User: The target is RelE, a bacterial toxin. The site is a pair of helices beside a strand, with hydrophobic side chains lying among charged ones. How can a nanobody cover the greasy parts without leaving charges buried and unpaired?

Target sequence: MTQPLIVRAEAEADLAASKLWYDEQHEGLGARFVEEVDATFRRIEANPMAFSFVRGKLRRALVQRFPFGVFYVLTEPHIVVAAVLHAARDPRLWGKRQGAAR

Starting nanobody: QVQLVESGGGSVQAGGSLRLSCAASGKTFSISQMGWFRQAPGKEREGVAALGKFFGKAYYADSVKGRFTVSLDNAKNTVYLQMNSLKPEDTALYYCAAYGDYSRNVDYASLADYWGQGTQVTVSA

Here is the predicted structure of the unmutated complex.
């Protein structure tokens, strides 16, 4: 039984900003980035507990081919993606996004 | 605020088609996903179809897959539900819903931020 995966508005905004940036570097690169993020969502859905904690209940799944992480929490019955950010970003920035309320 | 107004409901014979529309107005930039639910008398409300604005992916309940198509006109902030090969069991009150967050699941009524008033679809044998 697959837990439903929710992408918070803030995480979608992260995606939109990064997609635009990649498209500015090379035409079509943003689409490849979004495809890899979507693939990461599928890997999380397949095994939500497979990825390590980075702070508190926040877990990080690394995006293939791009230096980004999908940051999520498990909040029954949901998988909640709180951020899609450069993987080396300060964990304190991620902490504000752990909550489901927003 | 966001307001949702459905239209396009009505009565049709089995095998027929209807197209529902749901126009969103107000702060529509805050919407990440729109979808359709339905509720028949005496039954629980169920998700029918959903479409995310950023990912552009459509999701369907198994009972309507292949017969219904959800689509979005971003310029008009309007989501559509094209219903073909209608069956009597499709008879229900159809609701439009809008979400600030994106769900990869059609059955997420509890996460909807906005609801329309509903439009009745009646399919006679």
């Amino acid at each position: 039984m697959t837990q439903p995966l929710i992408v918070r508005a803030e995480a979608e905004a992260d995606l939109a900003a990064s997609k635009l940036w990649y498209d500015e570097q090379h035409e079509g690169l943003g689409a490849r980035f979004v495809e890899e993020v979507d693939a990461t969502f599928r890997r999380i859905e397949a095994n939500p507990m497979a990825f390590s904690f980075v702070r508190g209940k926040l877990r990080r799944a690394l995006v293939q081919r791009f230096p980004f992480g999908v940051f999520y929490v498990l909040t029954e019955p949901h998988i909640v993606v709180a951020a899609v950010l450069h993987a080396a970003r300060d964990p304190r920035l991620w902490g504000k996004r752990q909550g489901a309320a927003r | 605020q966001v307001q949702l107004v459905e239209s396009g409901g009505g009565s049709v014979q089995a095998g027929g088609s209807l197209r529902l529309s749901c126009a969103a107005s107000g702060k529509t930039f805050s919407i990440s996903q729109m979808g359709w639910f339905r509720q028949a008398p005496g039954k629980e409300r169920e998700g029918v179809a959903a479409l995310g604005k950023f990912f552009g992916k459509a999701y369907y309940a198994d009972s309507v897959k292949g017969r219904f198509t959800v689509s979005l006109d971003n310029a008009k902030n309007t989501v559509y539900l094209q219903m073909n090969s209608l069956k009597p069991e499709d008879t229900a009150l159809y609701y439009c819903a809008a979400y600030g967050d994106y769900s990869r699941n059609v059955d997420y009524a509890s996460l909807a931020d906005y609801w329309g008033q509903g439009t009745q679809v009646t399919v006679s044998a």

Expert: It needs nonpolar side chains over the hydrophobic surface and polar partners for the charges and exposed backbone. Every structure and binding outcome here is a computational prediction, not a measurement. Numbering runs sequentially along each chain, without an antibody scheme.

User: Start with Y102M and S103Q in CDR3. Binder Tyr102 packs against target Val7 and shares a backbone hydrogen bond with it, while Ser103 grazes target Leu5 and Ile6. How would you describe the predicted impact?

Expert: Negative, most likely. The mutant has no reliable pose, so its contacts are unknown and neither mutation can be singled out.

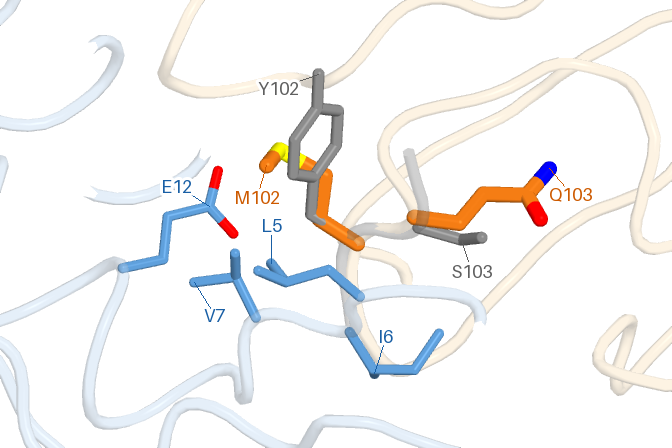
Y102M and S103Q near target Leu5, Ile6, Val7 and Glu12, with old side chains gray, new ones orange and target residues blue. In every panel, a dashed line is a polar contact in that particular model; the text goes by what most predictions agree on, which may be fewer bonds.

User: Next are F55Y, G100A and S103Y. Phe55, in CDR2, rests on target Leu15, Val34 and Phe41; Gly100 brushes target Ala9, and Ser103 the strand. Beneficial, detrimental or neutral?

Expert: Strongly detrimental, by prediction, with no dependable pose. A hydroxyl may suit that hydrophobic patch poorly, though either added CDR3 side chain could also interfere.

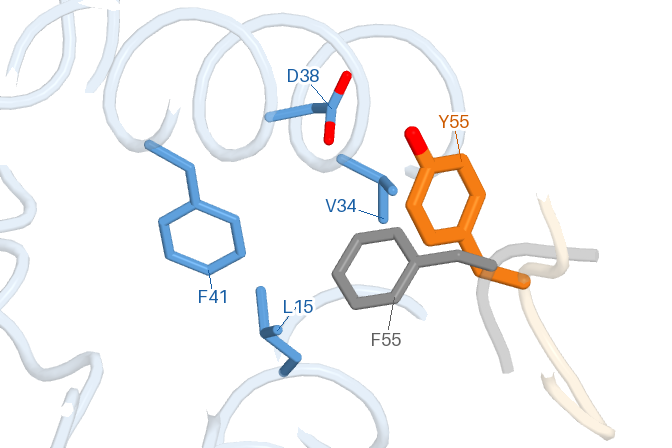
F55Y, laid onto the parent's pose, near target Leu15, Val34, Asp38 and Phe41.

User: Do G56K and S103A improve complementarity? Gly56 has no steady target contact, and Ser103 skims target Leu5 and Ile6.

Expert: Yes, predicted binding improves, and this mutant becomes the parent sequence. Lys56 makes no steady contact and Ala103 still only skims the strand, so the contacts don't explain the gain.

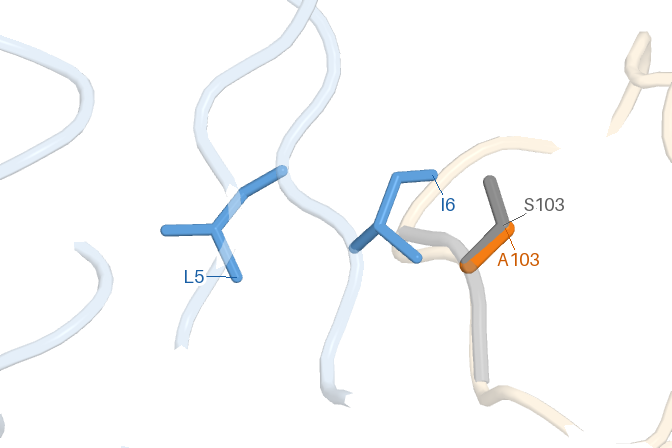
S103A beside target Leu5 and Ile6.

User: Is binding impaired by G52A, D101G and R104T? Gly52 has no lasting contact. Asp101 touches target Ile6, pairs with Arg8 and hydrogen-bonds to Ala9's backbone. Arg104 bonds to target Leu5's backbone, packs against Leu5, Phe41 and Glu45, and forms salt bridges with Asp38 and Glu45, near the like-charged Arg42.

Expert: Yes, severely impaired in the prediction. Ala52 stays off the target and Gly101 only grazes it. Thr104 keeps Leu5 and hydrogen-bonds to Glu45, but loses Phe41 and both salt bridges. Those losses may matter, although binder Lys57 now pairs with target Asp38.

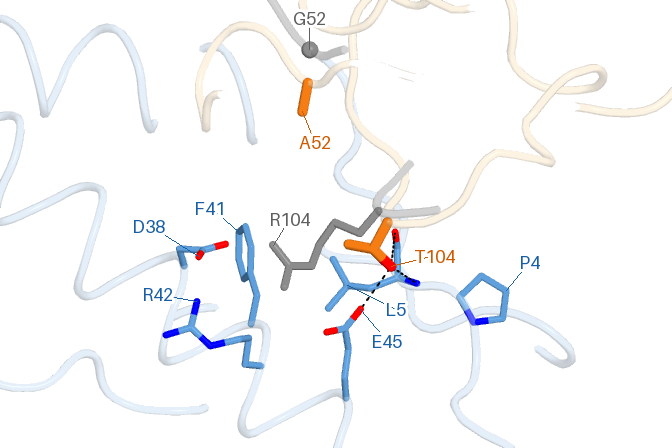
R104T and G52A, with target Leu5, Asp38, Phe41, Arg42 and Glu45.

User: Identify the predicted impact of F29S and G100K. Phe29, in CDR1, has no steady contact, and Gly100 brushes target Ala9.

Expert: Modelled binding strength increases, and both mutations join the parent sequence. Ser29 remains off the target and Lys100 merely brushes Ala9, leaving no evident cause at the interface.

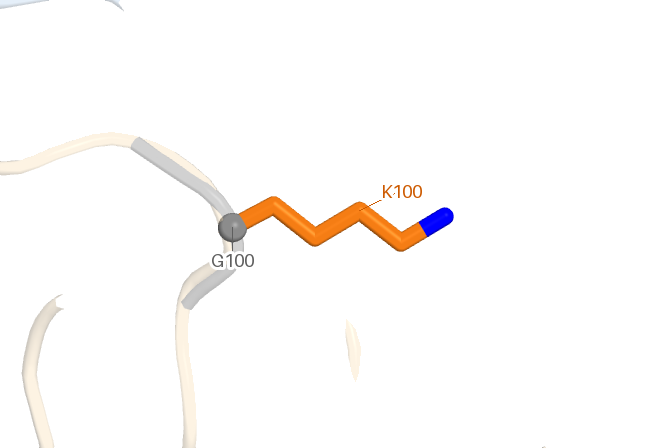
G100K, with no target residue close enough to draw.

User: With S32A and R104T, would the binder hold on more firmly? Ser32 hydrogen-bonds to target Glu12, and Arg104 bridges target Asp38 and Glu45.

Expert: No, far less firmly, the prediction says. Ala32 cannot make that hydrogen bond, and Thr104 again gives up the salt bridges and Phe41. Both changes remove a partner from an acidic side chain, a plausible cost.

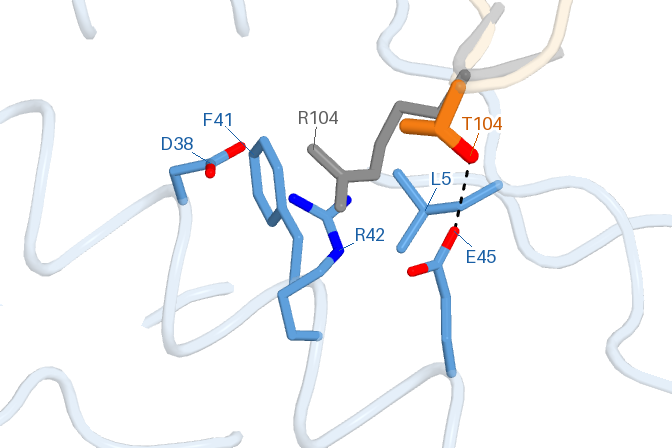
R104T near target Leu5, Asp38, Phe41 and Glu45.

User: How would you describe D101W with R104W? In this parent, Asp101 contacts target Arg8 and Ala9 and pairs with the target's Arg102. Binder Arg104 spans the strand and the acidic helix face.

Expert: Very negative, most likely, and no credible pose emerges. Both charges give way to bulky rings, which cannot form salt bridges and may not fit.

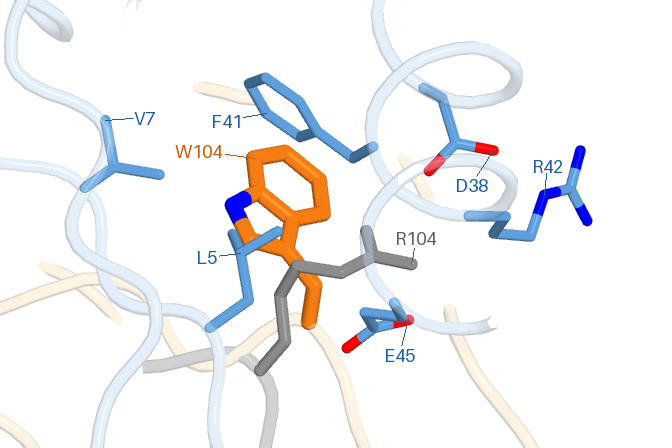
R104W near target Leu5, Asp38, Phe41 and Glu45.

User: Choose a label for S32R, F55R and D101L. The old residues meet the target's Glu12, hydrophobic patch and Arg8, respectively.

Expert: Highly detrimental, as computed, with no trustworthy pose. Burying arginine against target Leu15, Val34 and Phe41 could be costly, but its effect isn't isolated.

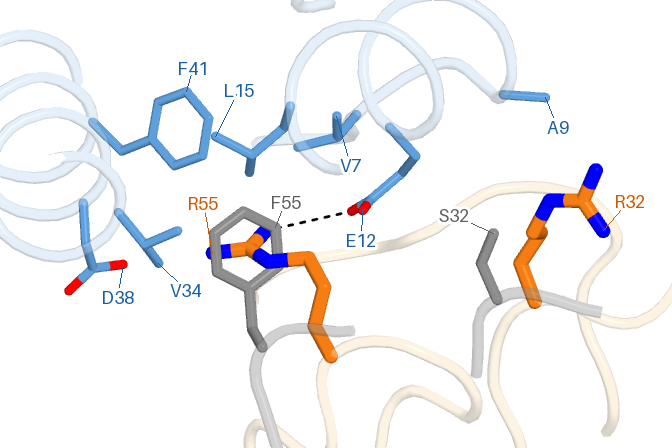
F55R and S32R near target Glu12, Leu15, Val34 and Phe41.

User: Do Y102S and R104T improve the fit? Tyr102 lies against target Val7, and Arg104 reaches target Asp38, Phe41 and Glu45.

Expert: No, predicted binding worsens sharply. Ser102 keeps the backbone bond to Val7 and adds a hydrogen bond to target Glu12, while Thr104 again lacks arginine's reach and charge. R104T has now suffered with different companions, which makes it the likelier cause.

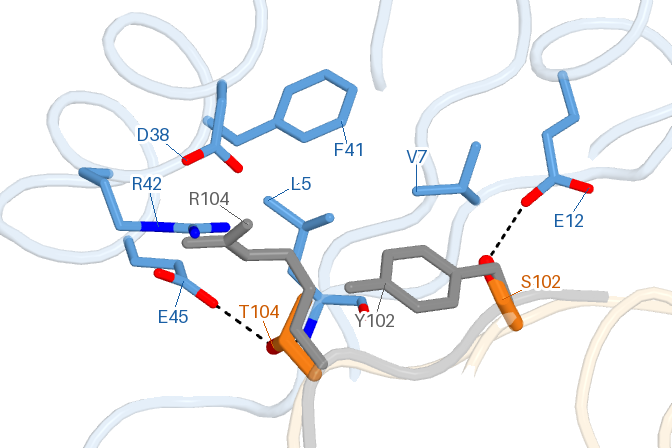
R104T and Y102S near target Leu5, Val7, Glu12, Asp38 and Glu45.

User: Is binding impaired by F55V, R104I and Y108N? Phe55 covers the hydrophobic patch, Arg104 pairs with the acids, and Tyr108 rests on target Pro4 and His78.

Expert: Yes, heavily, by prediction, and the pose is uncertain. Losing two aromatic rings and a positive charge probably weakens several contacts at once.

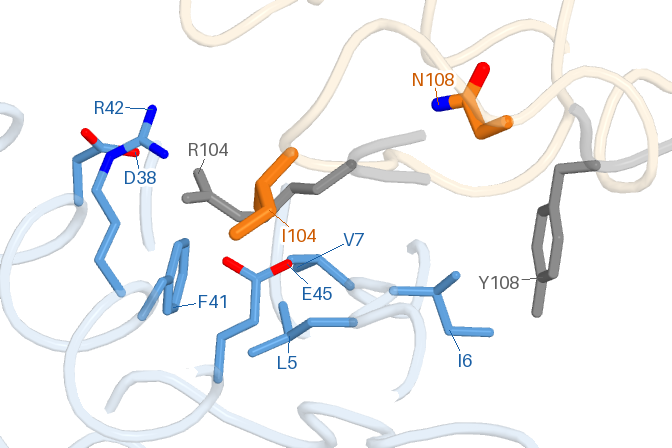
R104I and Y108N near target Leu5, Ile6, Asp38 and Glu45.

User: Identify the impact of F54W, D101A and L111F. Phe54 lies across target Glu12, Leu15, Ala16, Lys19 and Val34. Asp101 pairs with target Arg102, and Leu111 touches target Ile6, His78 and Arg102.

Expert: Predicted binding strength falls steeply. Crowding by the larger rings is possible, but without a reliable pose that remains a guess.

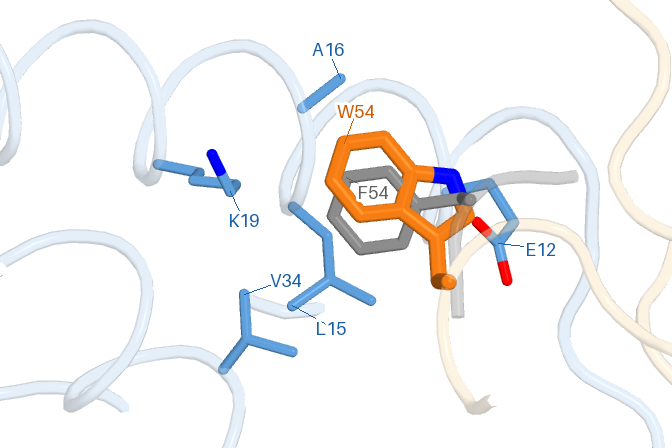
F54W near target Glu12, Leu15, Ala16, Lys19 and Val34.

User: Would F54W with A103F give a firmer hold? Phe54 sits against both helices, and Ala103 grazes target Leu5 and Ile6.

Expert: No, a much weaker one is expected. Trp54 retains only target Glu12. Phe103 packs against Ile6, but binder Leu111 loses that contact and Arg104 loses its backbone bond to Leu5. The extra bulk seems to shift the binder out of place.

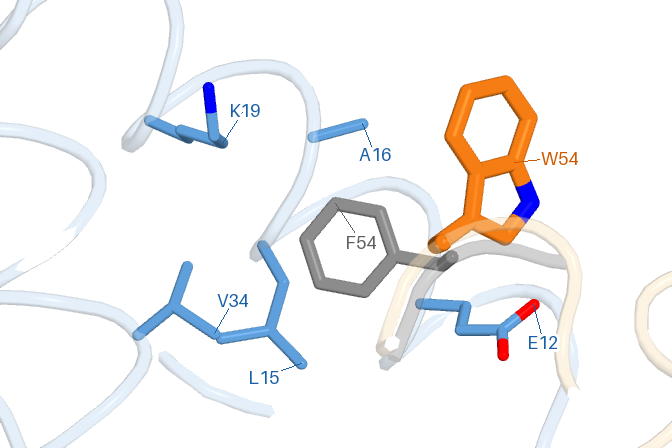
F54W beside target Glu12, Leu15, Lys19 and Val34.

User: How would you describe F55D with L111G? Phe55 covers target Leu15, Val34 and Phe41; Leu111 meets target Ile6, His78 and Arg102.

Expert: Strongly negative, most likely. Asp55 makes no steady contact, Gly111 only brushes target Arg102, and binder Tyr108 leaves target Pro4. Hydrophobic packing disappears at both mutated positions, which probably explains the drop.

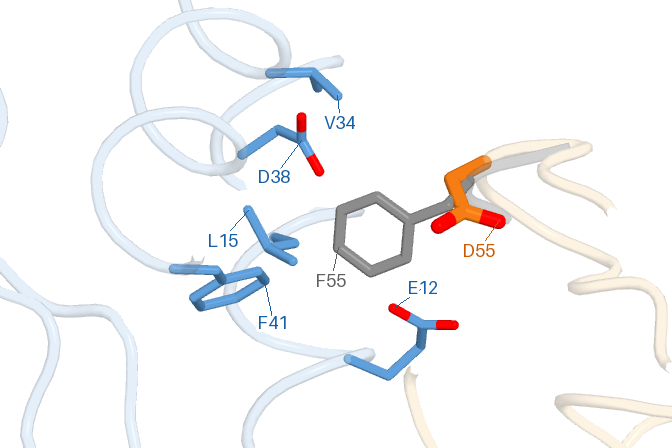
F55D near target Leu15, Val34, Asp38 and Phe41.

User: Which label suits F55L, N105L and Y108I? Phe55 occupies the hydrophobic patch, Asn105 has no steady contact, and Tyr108 touches target Pro4 and His78.

Expert: Very detrimental, in the model, with no convincing pose. Branched side chains may be poor substitutes for these flat rings, though the mutations can't be separated.

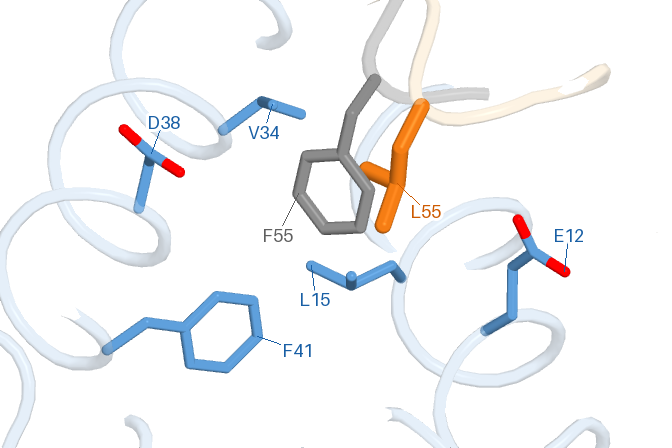
F55L near target Leu15, Val34 and Phe41.

User: Do A103L and L111K improve complementarity? Ala103 skims the strand, and Leu111 packs against target Ile6, His78 and Arg102.

Expert: No, predicted binding is about unchanged, and the parent sequence stays. Leu103 packs against Ile6, and Lys111 keeps Ile6 and His78, presumably through its long carbon chain. Binder Arg104 loses its backbone bond to Leu5 and its packing against Glu45, perhaps offsetting the new contact.

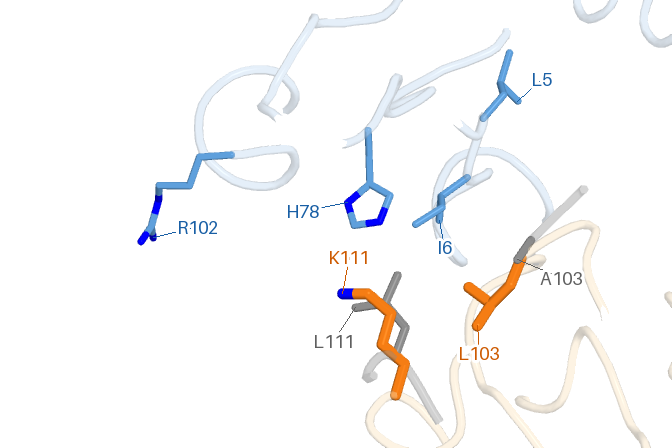
L111K and A103L near target Leu5, Ile6, His78 and Arg102.

User: Is binding impaired by K57S and R104K? Lys57 has no steady contact in this parent, while Arg104 engages target Leu5, Asp38, Phe41 and Glu45.

Expert: Yes, impaired, by prediction. Ser57 stays off the target. Lys104 keeps Leu5 and the Glu45 salt bridge but misses Asp38 and Phe41, and binder Phe55 shifts from target Val34 to Val7. Charge alone seems insufficient: arginine's broad, flat tip can span both acids.

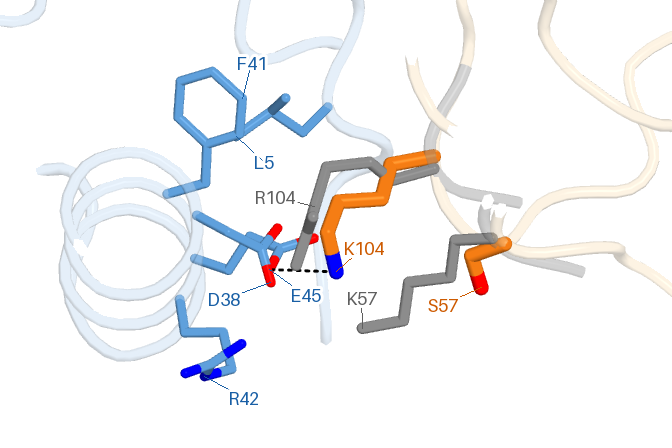
R104K and K57S, with target Leu5, Asp38, Phe41 and Glu45.

User: Identify the impact of F54L, D101G and Y102S. Phe54 spans both helices, Asp101 meets target Arg8, Ala9 and Arg102, and binder Tyr102 rests on target Val7.

Expert: Computed binding strength increases, making this the parent sequence. Leu54 keeps target Leu15, Lys19 and Val34, and Gly101 makes only glancing contacts. Ser102 retains the backbone bond to Val7 and hydrogen-bonds to Glu12, which binder Ser32 now simply packs against. Binder Phe55 gains target Val37 and Asp38, so smaller residues may let it settle closer. D101G and Y102S each fared badly alongside R104T, further implicating that mutation.

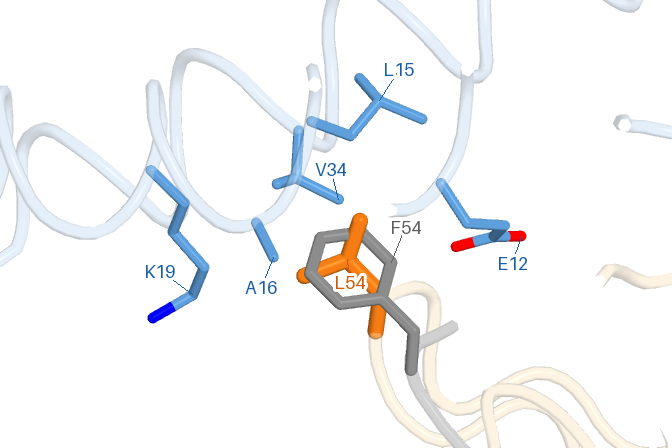
F54L near target Glu12, Leu15, Ala16, Lys19 and Val34.

User: Would S32T and F55D make the hold firmer? Ser32 touches target Glu12, and Phe55 now covers target Leu15, Val34, Val37, Asp38 and Phe41.

Expert: No, the predicted hold is far weaker, with no settled pose. A carboxylate on a greasy patch beside Asp38 is the likelier problem, in line with the earlier F55D mutant.

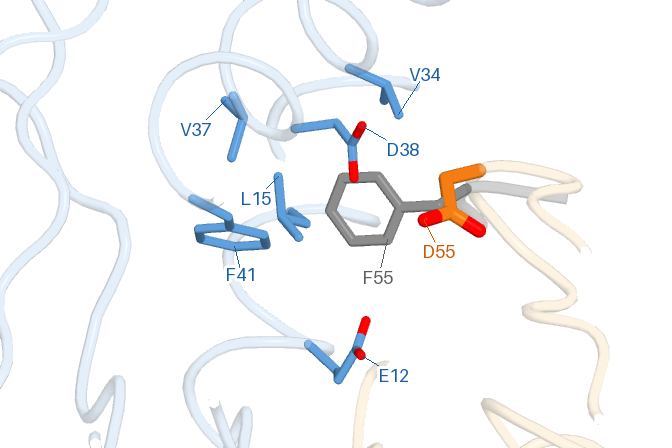
F55D near target Leu15, Val34, Val37, Asp38 and Phe41.

User: How would you describe F55L with R104G? Phe55 fills that same patch, and Arg104 ties target Leu5 to Asp38, Phe41 and Glu45.

Expert: Severely negative, most likely, and the pose is unreliable. Glycine forfeits the salt bridges while leucine offers less surface than phenylalanine, so both may contribute.

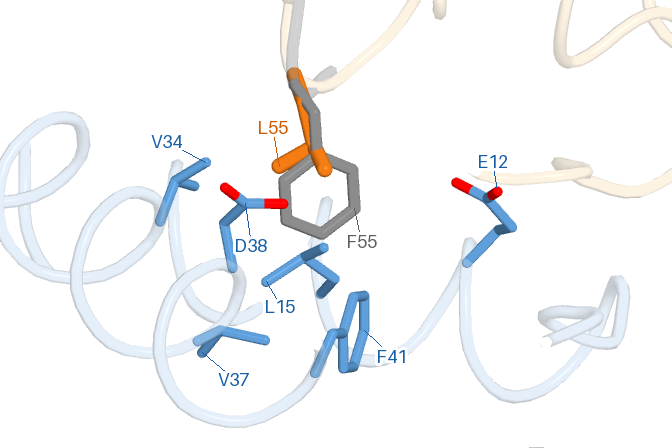
F55L near target Leu15, Val34, Val37 and Phe41.

User: Which design comes out best overall?

Expert: The one carrying F29S, F54L, G56K, G100K, D101G, Y102S and S103A. It is predicted to bind far better than the start, with a confidently modelled interface.

Final nanobody: QVQLVESGGGSVQAGGSLRLSCAASGKTSSISQMGWFRQAPGKEREGVAALGKLFKKAYYADSVKGRFTVSLDNAKNTVYLQMNSLKPEDTALYYCAAYKGSARNVDYASLADYWGQGTQVTVSA

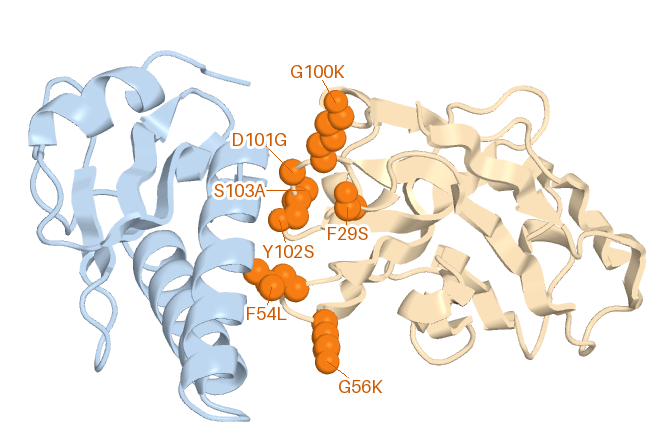
The final complex, with the target pale blue, the binder pale orange and side chains that differ from the start as orange spheres.

User: So what does this target want from a binder?

Expert: The predictions favor phenylalanine at binder position 55, over the hydrophobic patch of target Leu15, Val34, Val37 and Phe41, and arginine at 104, spanning target Asp38 and Glu45. Every mutant replacing either fares worse, though always with other mutations present.

They also favor backbone hydrogen bonds from binder positions 102 and 104 to target Val7 and Leu5, with serine at 102 reaching target Glu12. Leucine suits 54, small residues suit 32, 101 and 103, and leucine or lysine can cover target Ile6 from 111. Binder Lys57 adds a salt bridge to target Asp38 in the final model. The predictions argue against charge or a smaller side chain at 55, anything but arginine at 104, tryptophan at 54 and aromatic bulk at 103.